# Nanobody designs against an apoptosis inducing membrane protein

The target was an apoptosis inducing membrane protein from Pseudomonadota, possibly a single domain of it.

Target sequence: MAKYITLDTANDGNVHINTDQILYAETASSTAGDIYLSNGTHKLTVTGTGLTSGFAENVNTALVTAAETSWTNAAVAVSKDGGLVFTSIAIGTV

Starting nanobody (VHH): EVQLQASGGGLVQAGGSLRLSCAASGSISSAYSLAWYRQSPGKERELVAKSSGGRTTYADSVKGRFTISNDAAKNTVDLQMNSLKPEDTAVYYCNALRVSLEDYELRRYNVWGQGTQVTVSS

Backbone model:
């Protein structure tokens, strides 16, 4: 039973990320945010602007909301509150 | 597999209106970003309008004149084109893009429809 968070990016569309595969998020800079995956070897890097205004916090809030949603498939949008802009997403090694 | 079919093109005089429709043969979930592109003779294909995550984006050249809308019940994405100009003459293409993380892979599904010709006479 998969639950998702979504990132509305300019270049890659509204990206769906399976929450079972997320370990935690970290704001790397105003233009980069990382989402570390639960396999311990990969991360997603989100390119954007204004990310120091709350990227990691907004991801965590979406994860909590997704975890509290009952039995339906949930797709919880990561908030852009604080002026965040998401541009693109890539996968890489840690 | 999702397949896309665009329709509604044709010949129209400047100042007129057309509505393009893009029908999907498979289920288009909310995970897809839906877009219209166009290609004029001698030019590269350009984005016209995009709908992603409940947000819409328009090329500057069509802003205020074109409206993208989605109808999940009909499984279509439409482009309402008003105040048409000869410069809008092009083949119009619809596009569906889904990007998701599954099994520690970033999976990308990018589907294009056949084009529909729009010709705007002066």
């Amino acid at each position: 039973m998969a639950k998702y968070i979504t990132l509305d990016t300019a270049n890659d569309g509204n990206v769906h990320i399976n929450t079972d595969q997320i370990l935690y998020a970290e704001t790397a800079s105003s233009t980069a945010g990382d989402i570390y995956l639960s396999n311990g070897t990969h991360k997603l890097t989100v390119t954007g602007t204004g990310l120091t205004s709350g990227f990691a916090e907004n991801v965590n809030t979406a994860l909590v909301t997704a975890a509290e949603t009952s039995w339906t498939n949930a797709a919880v949008a990561v908030s852009k509150d604080g002026g965040l802009v998401f541009t693109s997403i890539a996968i890489g090694t840690v | 597999e999702v397949q896309l079919q665009a329709s509604g093109g044709g010949l129209v005089q400047a100042g007129g209106s057309l509505r393009l429709s893009c029908a999907a043969s498979g289920s288009i979930s909310s995970a897809y970003s839906l877009a219209w592109y166009r290609q004029s003779p001698g030019k590269e294909r350009e984005l016209v309008a995009k709908s992603s995550g409940g947000r819409t984006t328009y090329a500057d050249s069509v802003k205020g004149r074109f409206t993208i809308s989605n109808d999940a019940a009909k499984n279509t994405v439409d482009l309402q084109m008003n105040s048409l100009k000869p410069e809008d003459t092009a083949v119009y293409y619809c596009n569906a893009l889904r990007v998701s993380l599954e099994d520690y892979e970033l999976r990308r599904y990018n589907v294009w429809g056949q084009g529909t010709q729009v010709t705007v006479s002066s």

The site comprised the target's strands around Y4, D8 and N14 to N18, the loops bearing D12, Q21, S38 and N39, and nonpolar residues including L37, L44 and I89 to I91. Numbering runs sequentially along each chain and follows no antibody scheme.

All structures and changes in binding came from computation, with none measured by experiment. Each design was built on the best one so far, the incumbent, and compared with it.

## Design 1: S52K/V99T

The nanobody's S52, in CDR2, hydrogen-bonded to target D8 and the N14 backbone. V99, in CDR3, lay against target D12 and V15 and paired backbones with H16.

The design was predicted to bind far worse. K52 formed a salt bridge with D8 but lost the bond to N14, while T99 kept its backbone pairing and bonded to the D12 backbone. These new polar contacts may not have repaid the cost of crowding position 52 or making position 99 less hydrophobic.

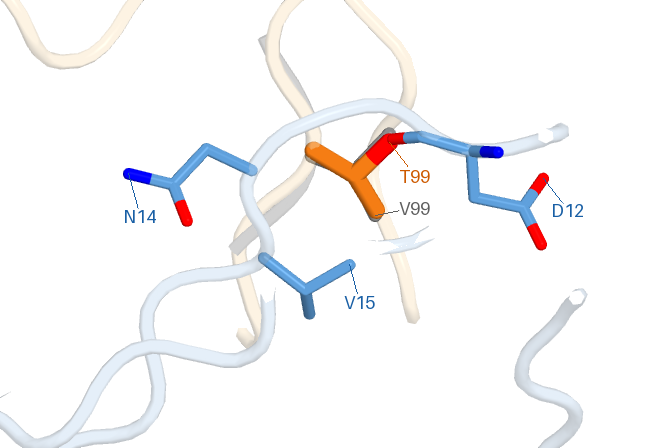
V99T with target D12, N14 and V15, showing the old side chain in gray, the new one in orange and target residues in blue. Each close-up shows one of several predicted models, with close polar atoms joined by dashes; a bond that most other predictions lack is treated as absent in the text.

## Design 2: Y104R/R108H

Both mutations fell in CDR3. Y104 rested on target Q21, L37 and N39, bonding to S38 and, through its backbone, to Q21. R108 made a salt bridge with target D12 and a hydrogen bond to the I89 backbone.

Predicted binding was much worse, and no reliable pose emerged. Arginine lacks tyrosine's ring, and the shorter, mostly neutral histidine would struggle to hold a salt bridge, so either could have been responsible.

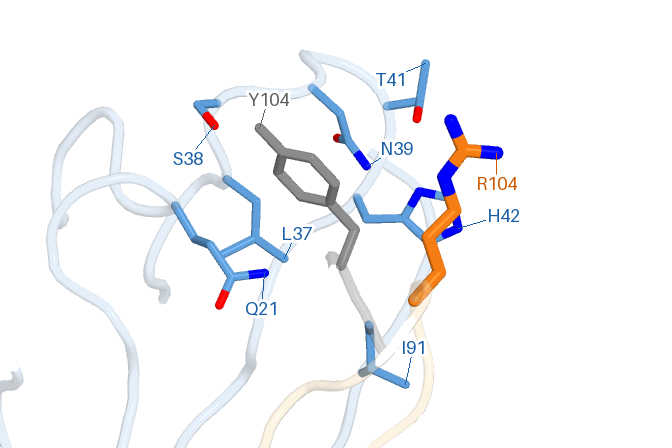
Y104R with target Q21, L37, S38, N39, T41, H42 and I91.

## Design 3: V99L/Y104G

Leucine replaced the valine beside target D12 and V15, and glycine replaced the tyrosine covering target Q21, L37 and N39.

This pair was also predicted to bind far worse, and could not be placed with confidence. Glycine removed the whole aromatic side chain and probably loosened the loop, while leucine may have fitted valine's space poorly.

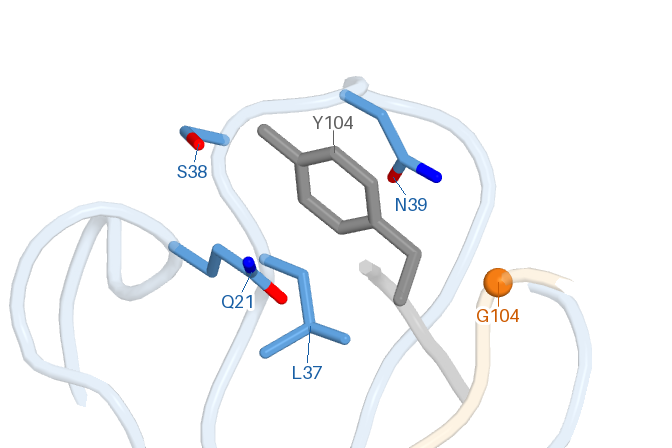
Y104G, laid onto the earlier design's pose, with target Q21, L37, S38 and N39.

## Design 4: A31S/V99I

A31, in CDR1, touched target H16, and V99 sat against target D12 and V15. Each mutation added only a hydroxyl or a methyl group.

The variant was predicted to bind much worse, with no dependable pose. Space at position 99 may be tight, but the original contacts did not explain so large an effect.

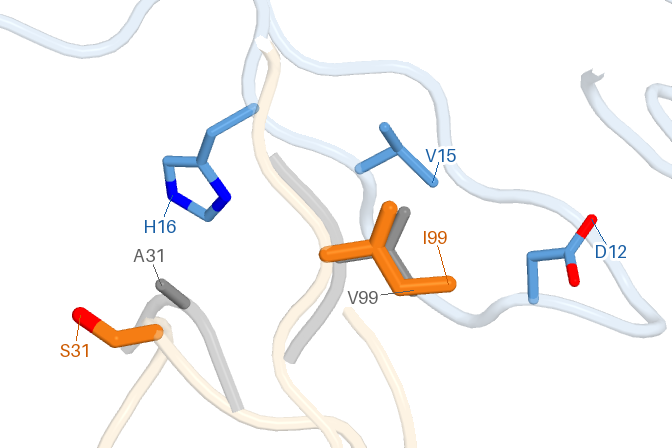
V99I and A31S with target D12, V15 and H16.

## Design 5: E102Y/D103Y

Tyrosines replaced two CDR3 acids. E102 hydrogen-bonded to target Y4 and N18 and lay against Y4, while D103 bonded to target Q21 through its backbone.

The prediction was for worse binding. Y103 kept that backbone bond, but Y102 found no lasting contact, and the nanobody's L101 lost touch with target I17. Losing a carboxylate able to accept bonds from both Y4 and N18 was a plausible cause.

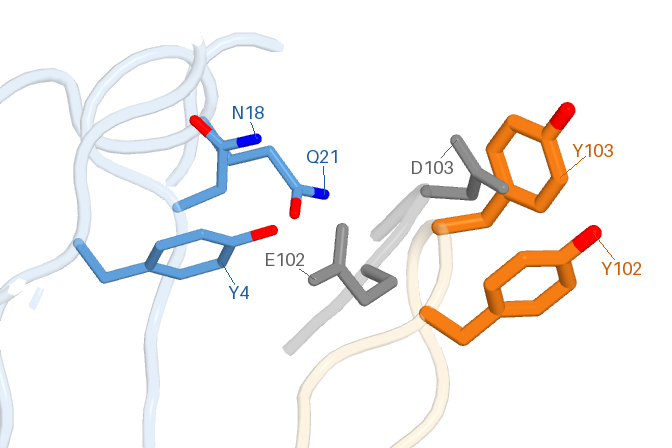
E102Y and D103Y with target Y4, N18 and Q21.

## Design 6: E102L/R108K

These mutations replaced the glutamate bonded to target Y4 and N18 and the arginine linking target D12 with the I89 backbone.

The design was predicted to bind worse. Neither new side chain held a steady contact, and the nanobody's D103 and Y104 lost their backbone bonds to target Q21. Leucine's side chain cannot hydrogen-bond, and lysine probably lacked the reach and breadth that let arginine engage both partners.

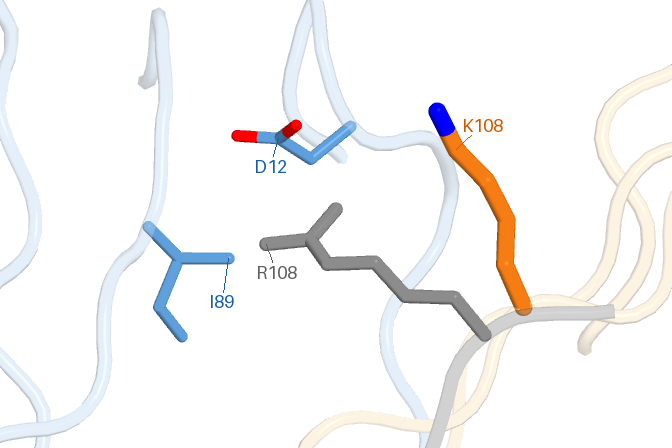
R108K with target D12 and I89.

## Design 7: G53S/L97Q

G53, in CDR2, only grazed target N14, and L97, in CDR3, leaned on target D12.

Binding was predicted to be far worse. S53 gained a hydrogen bond to N14, but the nanobody's S52 lost its bond to the N14 backbone and R55 its salt bridge with target D8. Q97 merely brushed target G13. The added side chain may have displaced CDR2, or the loop may have missed leucine's nonpolar support.

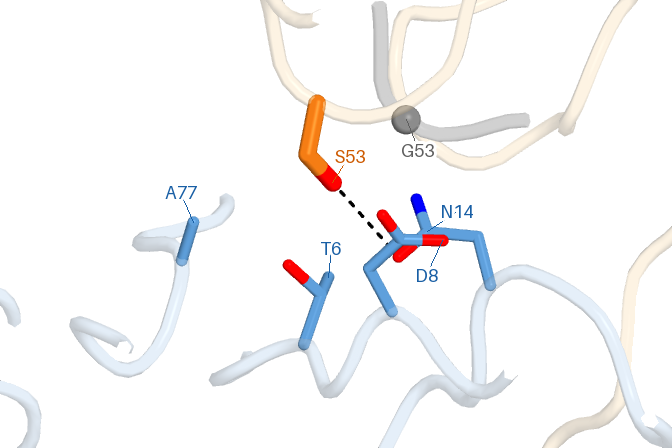
G53S with target T6, D8, N14 and A77.

## Design 8: S33T/S100V

S33, in CDR1, made only glancing contact with target G13 and N14. S100, in CDR3, lay against target H16.

The pair was predicted to bind better and became the incumbent. T33 settled on G13 and bonded to the N14 backbone, and V100 touched target Y4 as well as H16. Both residues are β-branched, so they probably added packing surface and favored an extended backbone, though their shares could not be separated.

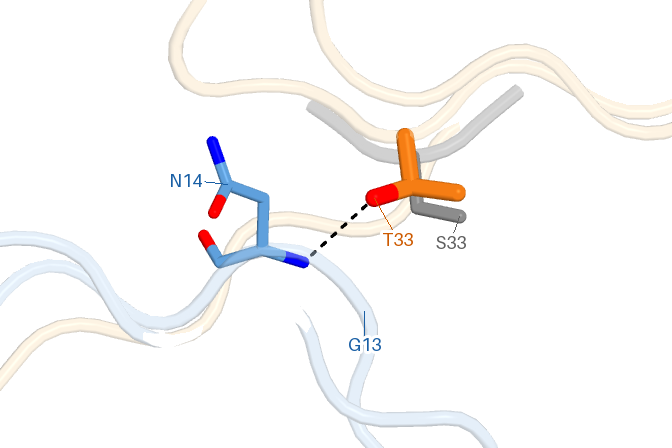
S33T with target G13 and N14.

## Design 9: A31R/Y109T

A31 touched only target H16, and Y109, in CDR3, had no consistent contact with the target.

This design was predicted to bind better and took over as incumbent, carrying S33T/S100V with it. R31 lay along target Y4 and H16 and hydrogen-bonded to Y4, which V100 no longer touched. In CDR2, K50 shifted its bond from the backbone of target A10 to that of T9, and S52 engaged the side chain of target N14. Arginine's reach across the aromatic rings offered a likely explanation, but T109, still out of contact, could have helped indirectly.

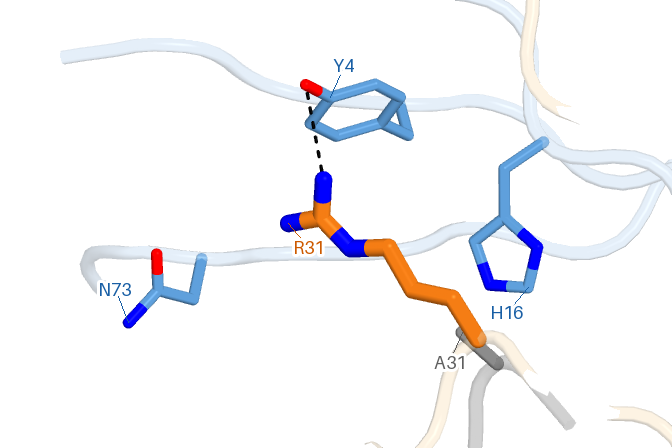
A31R with target Y4, H16 and N73.

## Design 10: S52M/E102Y

In the incumbent, S52 touched and hydrogen-bonded to target N14, and E102 bonded to target Y4 and N18.

The variant was predicted to bind far worse. M52 and Y102 still rested on N14 and N18 respectively, but without hydrogen bonds, and the nanobody's R31 lost its bond to Y4. Bulk seemed a poor substitute for well-placed polar groups.

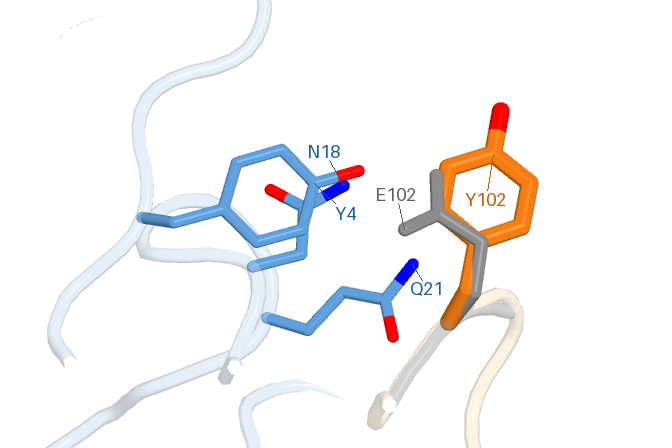
E102Y with target Y4, N18 and Q21.

## Design 11: R31D/V99S

R31 spanned target Y4 and H16, bonding to Y4, while V99 nestled against target D12 and V15.

Worse binding was predicted. D31 touched H16 alone. S99 kept the V15 contact and backbone pairing and, like threonine earlier, bonded to the D12 backbone. Aspartate's short reach and serine's smaller nonpolar surface could both have contributed.

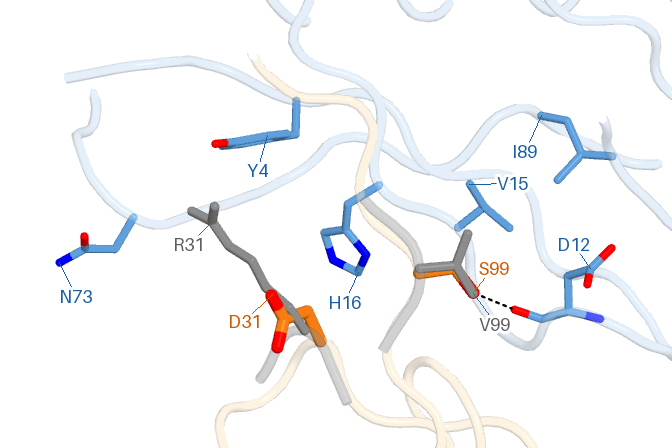
V99S and R31D with target Y4, D12, V15, H16, N73 and I89.

## Design 12: L101G/L106P

In CDR3, L101 paired backbones with target H16 and N18 and set its side chain against I17, L37 and L44. L106 covered target I89, A90 and I91.

The design was predicted to bind much worse, and its position on the target was uncertain. Removing both leucines probably stripped away much of the hydrophobic contact, and glycine and proline may also have distorted the loop.

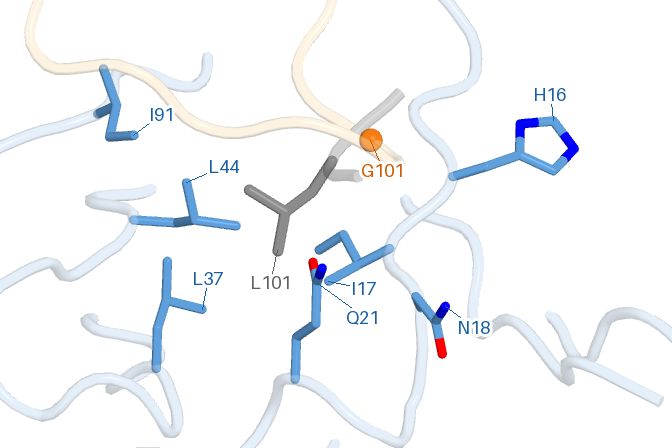
L101G with target H16, I17, N18, Q21, L37, L44 and I91.

## Design 13: E102R/Y104V

E102 bonded to target Y4 and N18, and Y104 spread across target Q21, L37, S38 and N39.

Predicted binding was far worse. R102 scarcely reached Y4, and V104 touched only target H42. In CDR1, R31 lost its bond to Y4 and T33 its hold on target G13 and N14, suggesting that the changes in CDR3 had shifted the wider interface.

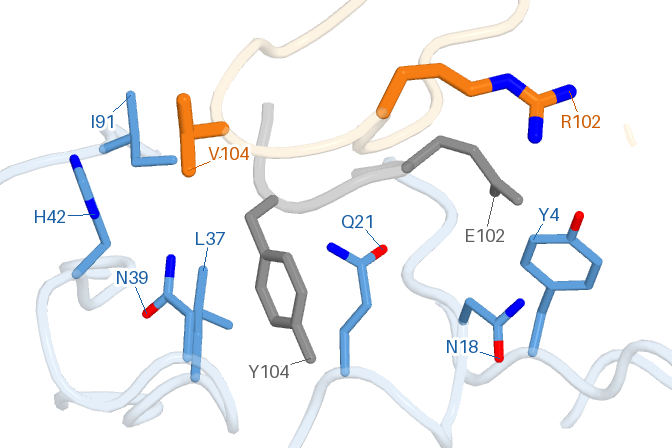
Y104V and E102R with target Y4, N18, Q21, L37, N39, H42 and I91.

## Design 14: R31K/T33S

R31 lay on target Y4 and H16 and bonded to Y4. T33 touched target G13 and bonded to the N14 backbone.

The design was predicted to bind about as well as the incumbent, which stayed in place. K31 still covered both rings without the hydrogen bond, and S33 kept the N14 bond without touching G13. This suggested that neither the bond to Y4 nor threonine's methyl group was essential.

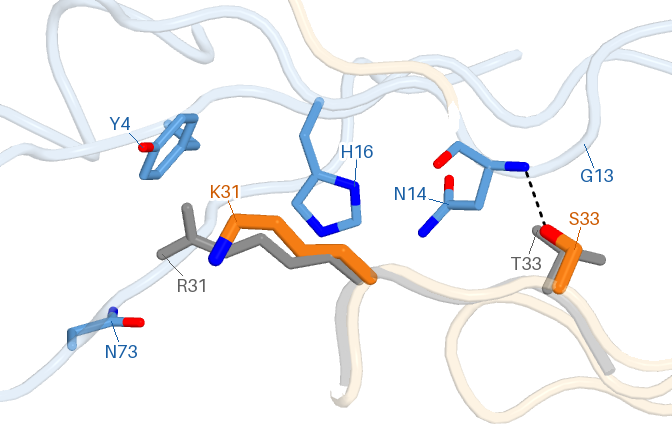
R31K and T33S with target Y4, G13, N14, H16 and N73.

## Design 15: T33I/Y104N

T33 offered its hydroxyl to the backbone of target N14, and Y104 lay over target Q21, L37, S38 and N39.

The pair was predicted to bind far worse and yielded no trustworthy pose. Isoleucine has no hydroxyl, and asparagine, although polar, probably could not cover the surface that tyrosine did.

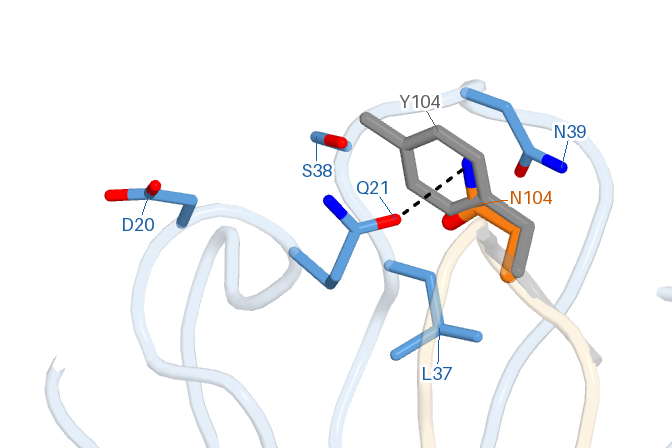
Y104N with target D20, Q21, L37, S38 and N39.

## Design 16: S30F/L106G

S30, in CDR1, just brushed target H16, whereas L106 rested on target I89, A90 and I91.

The prediction was again for much worse binding, with no well-defined pose. Glycine would have left that nonpolar patch bare, though crowding by phenylalanine could not be excluded.

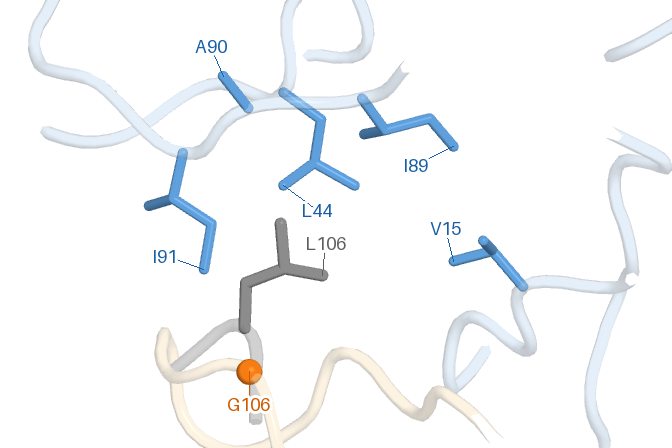
L106G with target V15, L44, I89, A90 and I91.

## Design 17: V99A/L101H

V99 touched target D12 and V15, and L101 sat among target I17, L37 and L44.

This variant was predicted to bind far worse. Both positions kept their backbone pairing, but A99 lost D12, and the nanobody's E102 lost its bond to target N18. H101 retained leucine's neighbors and added target Q21. Placing a polar ring among hydrophobic residues was probably costly, as shrinking the valine may have been.

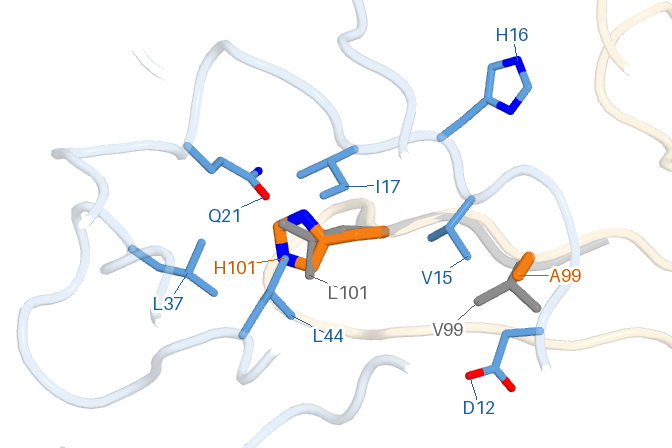
L101H and V99A with target D12, V15, H16, I17, Q21, L37 and L44.

## Design 18: T33S/L106P

T33 contacted target G13 and N14, and L106 lay across target I89, A90 and I91.

Far worse binding was predicted. S33 only skimmed N14, and P106 touched I89 and I91 but not A90. Because T33S had been tolerated alongside R31K, the short, rigid proline was the likelier cause.

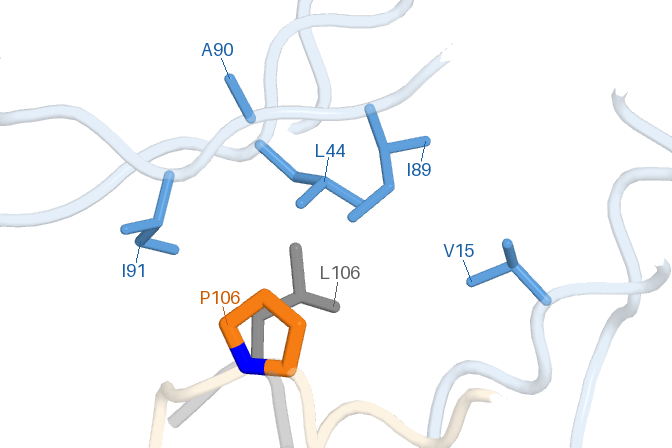
L106P with target V15, L44, I89, A90 and I91.

## The resulting nanobody

Design 9 was the best overall, carrying A31R/S33T/S100V/Y109T. It was predicted to bind far better than the starting nanobody, with a confidently modelled interface.

Final sequence: EVQLQASGGGLVQAGGSLRLSCAASGSISSRYTLAWYRQSPGKERELVAKSSGGRTTYADSVKGRFTISNDAAKNTVDLQMNSLKPEDTAVYYCNALRVVLEDYELRRTNVWGQGTQVTVSS

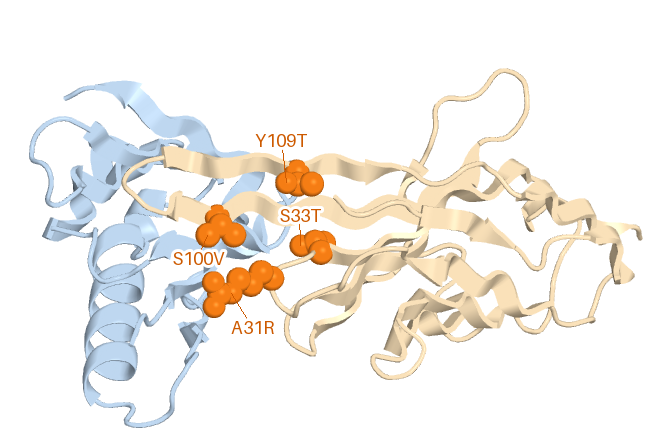
The whole final complex, with the target in pale blue, the nanobody in pale orange and side chains that differ from the start as orange spheres.

## What the target wants from a binder

The predictions favored a CDR3 that paired its backbone with target H16 and N18, anchored by V99 against target V15, L101 among I17, L37 and L44, and L106 on I89 to I91. They also favored tyrosine at nanobody position 104 over target Q21 to N39's adjoining loops, glutamate at 102 for target Y4 and N18, and arginine at 108 for target D12 and the I89 backbone. Every design altering one of these positions was predicted to bind worse, although mutations came in pairs, so individual roles remained inferences.

The predicted gains came around this core. Favored designs had a long basic residue at 31 over target Y4 and H16, a small hydroxyl-bearing residue at 33 beside target N14, and valine at 100 against H16. Threonine at 109 accompanied a gain without touching the target.

The predictions argued against enlarging S52 or G53, resizing V99, putting glycine, proline or polar residues in place of the leucines, and trading the hydrogen bonds of E102 for bulk. A new salt bridge or hydrogen bond was no assurance of better predicted binding when existing contacts were lost with it.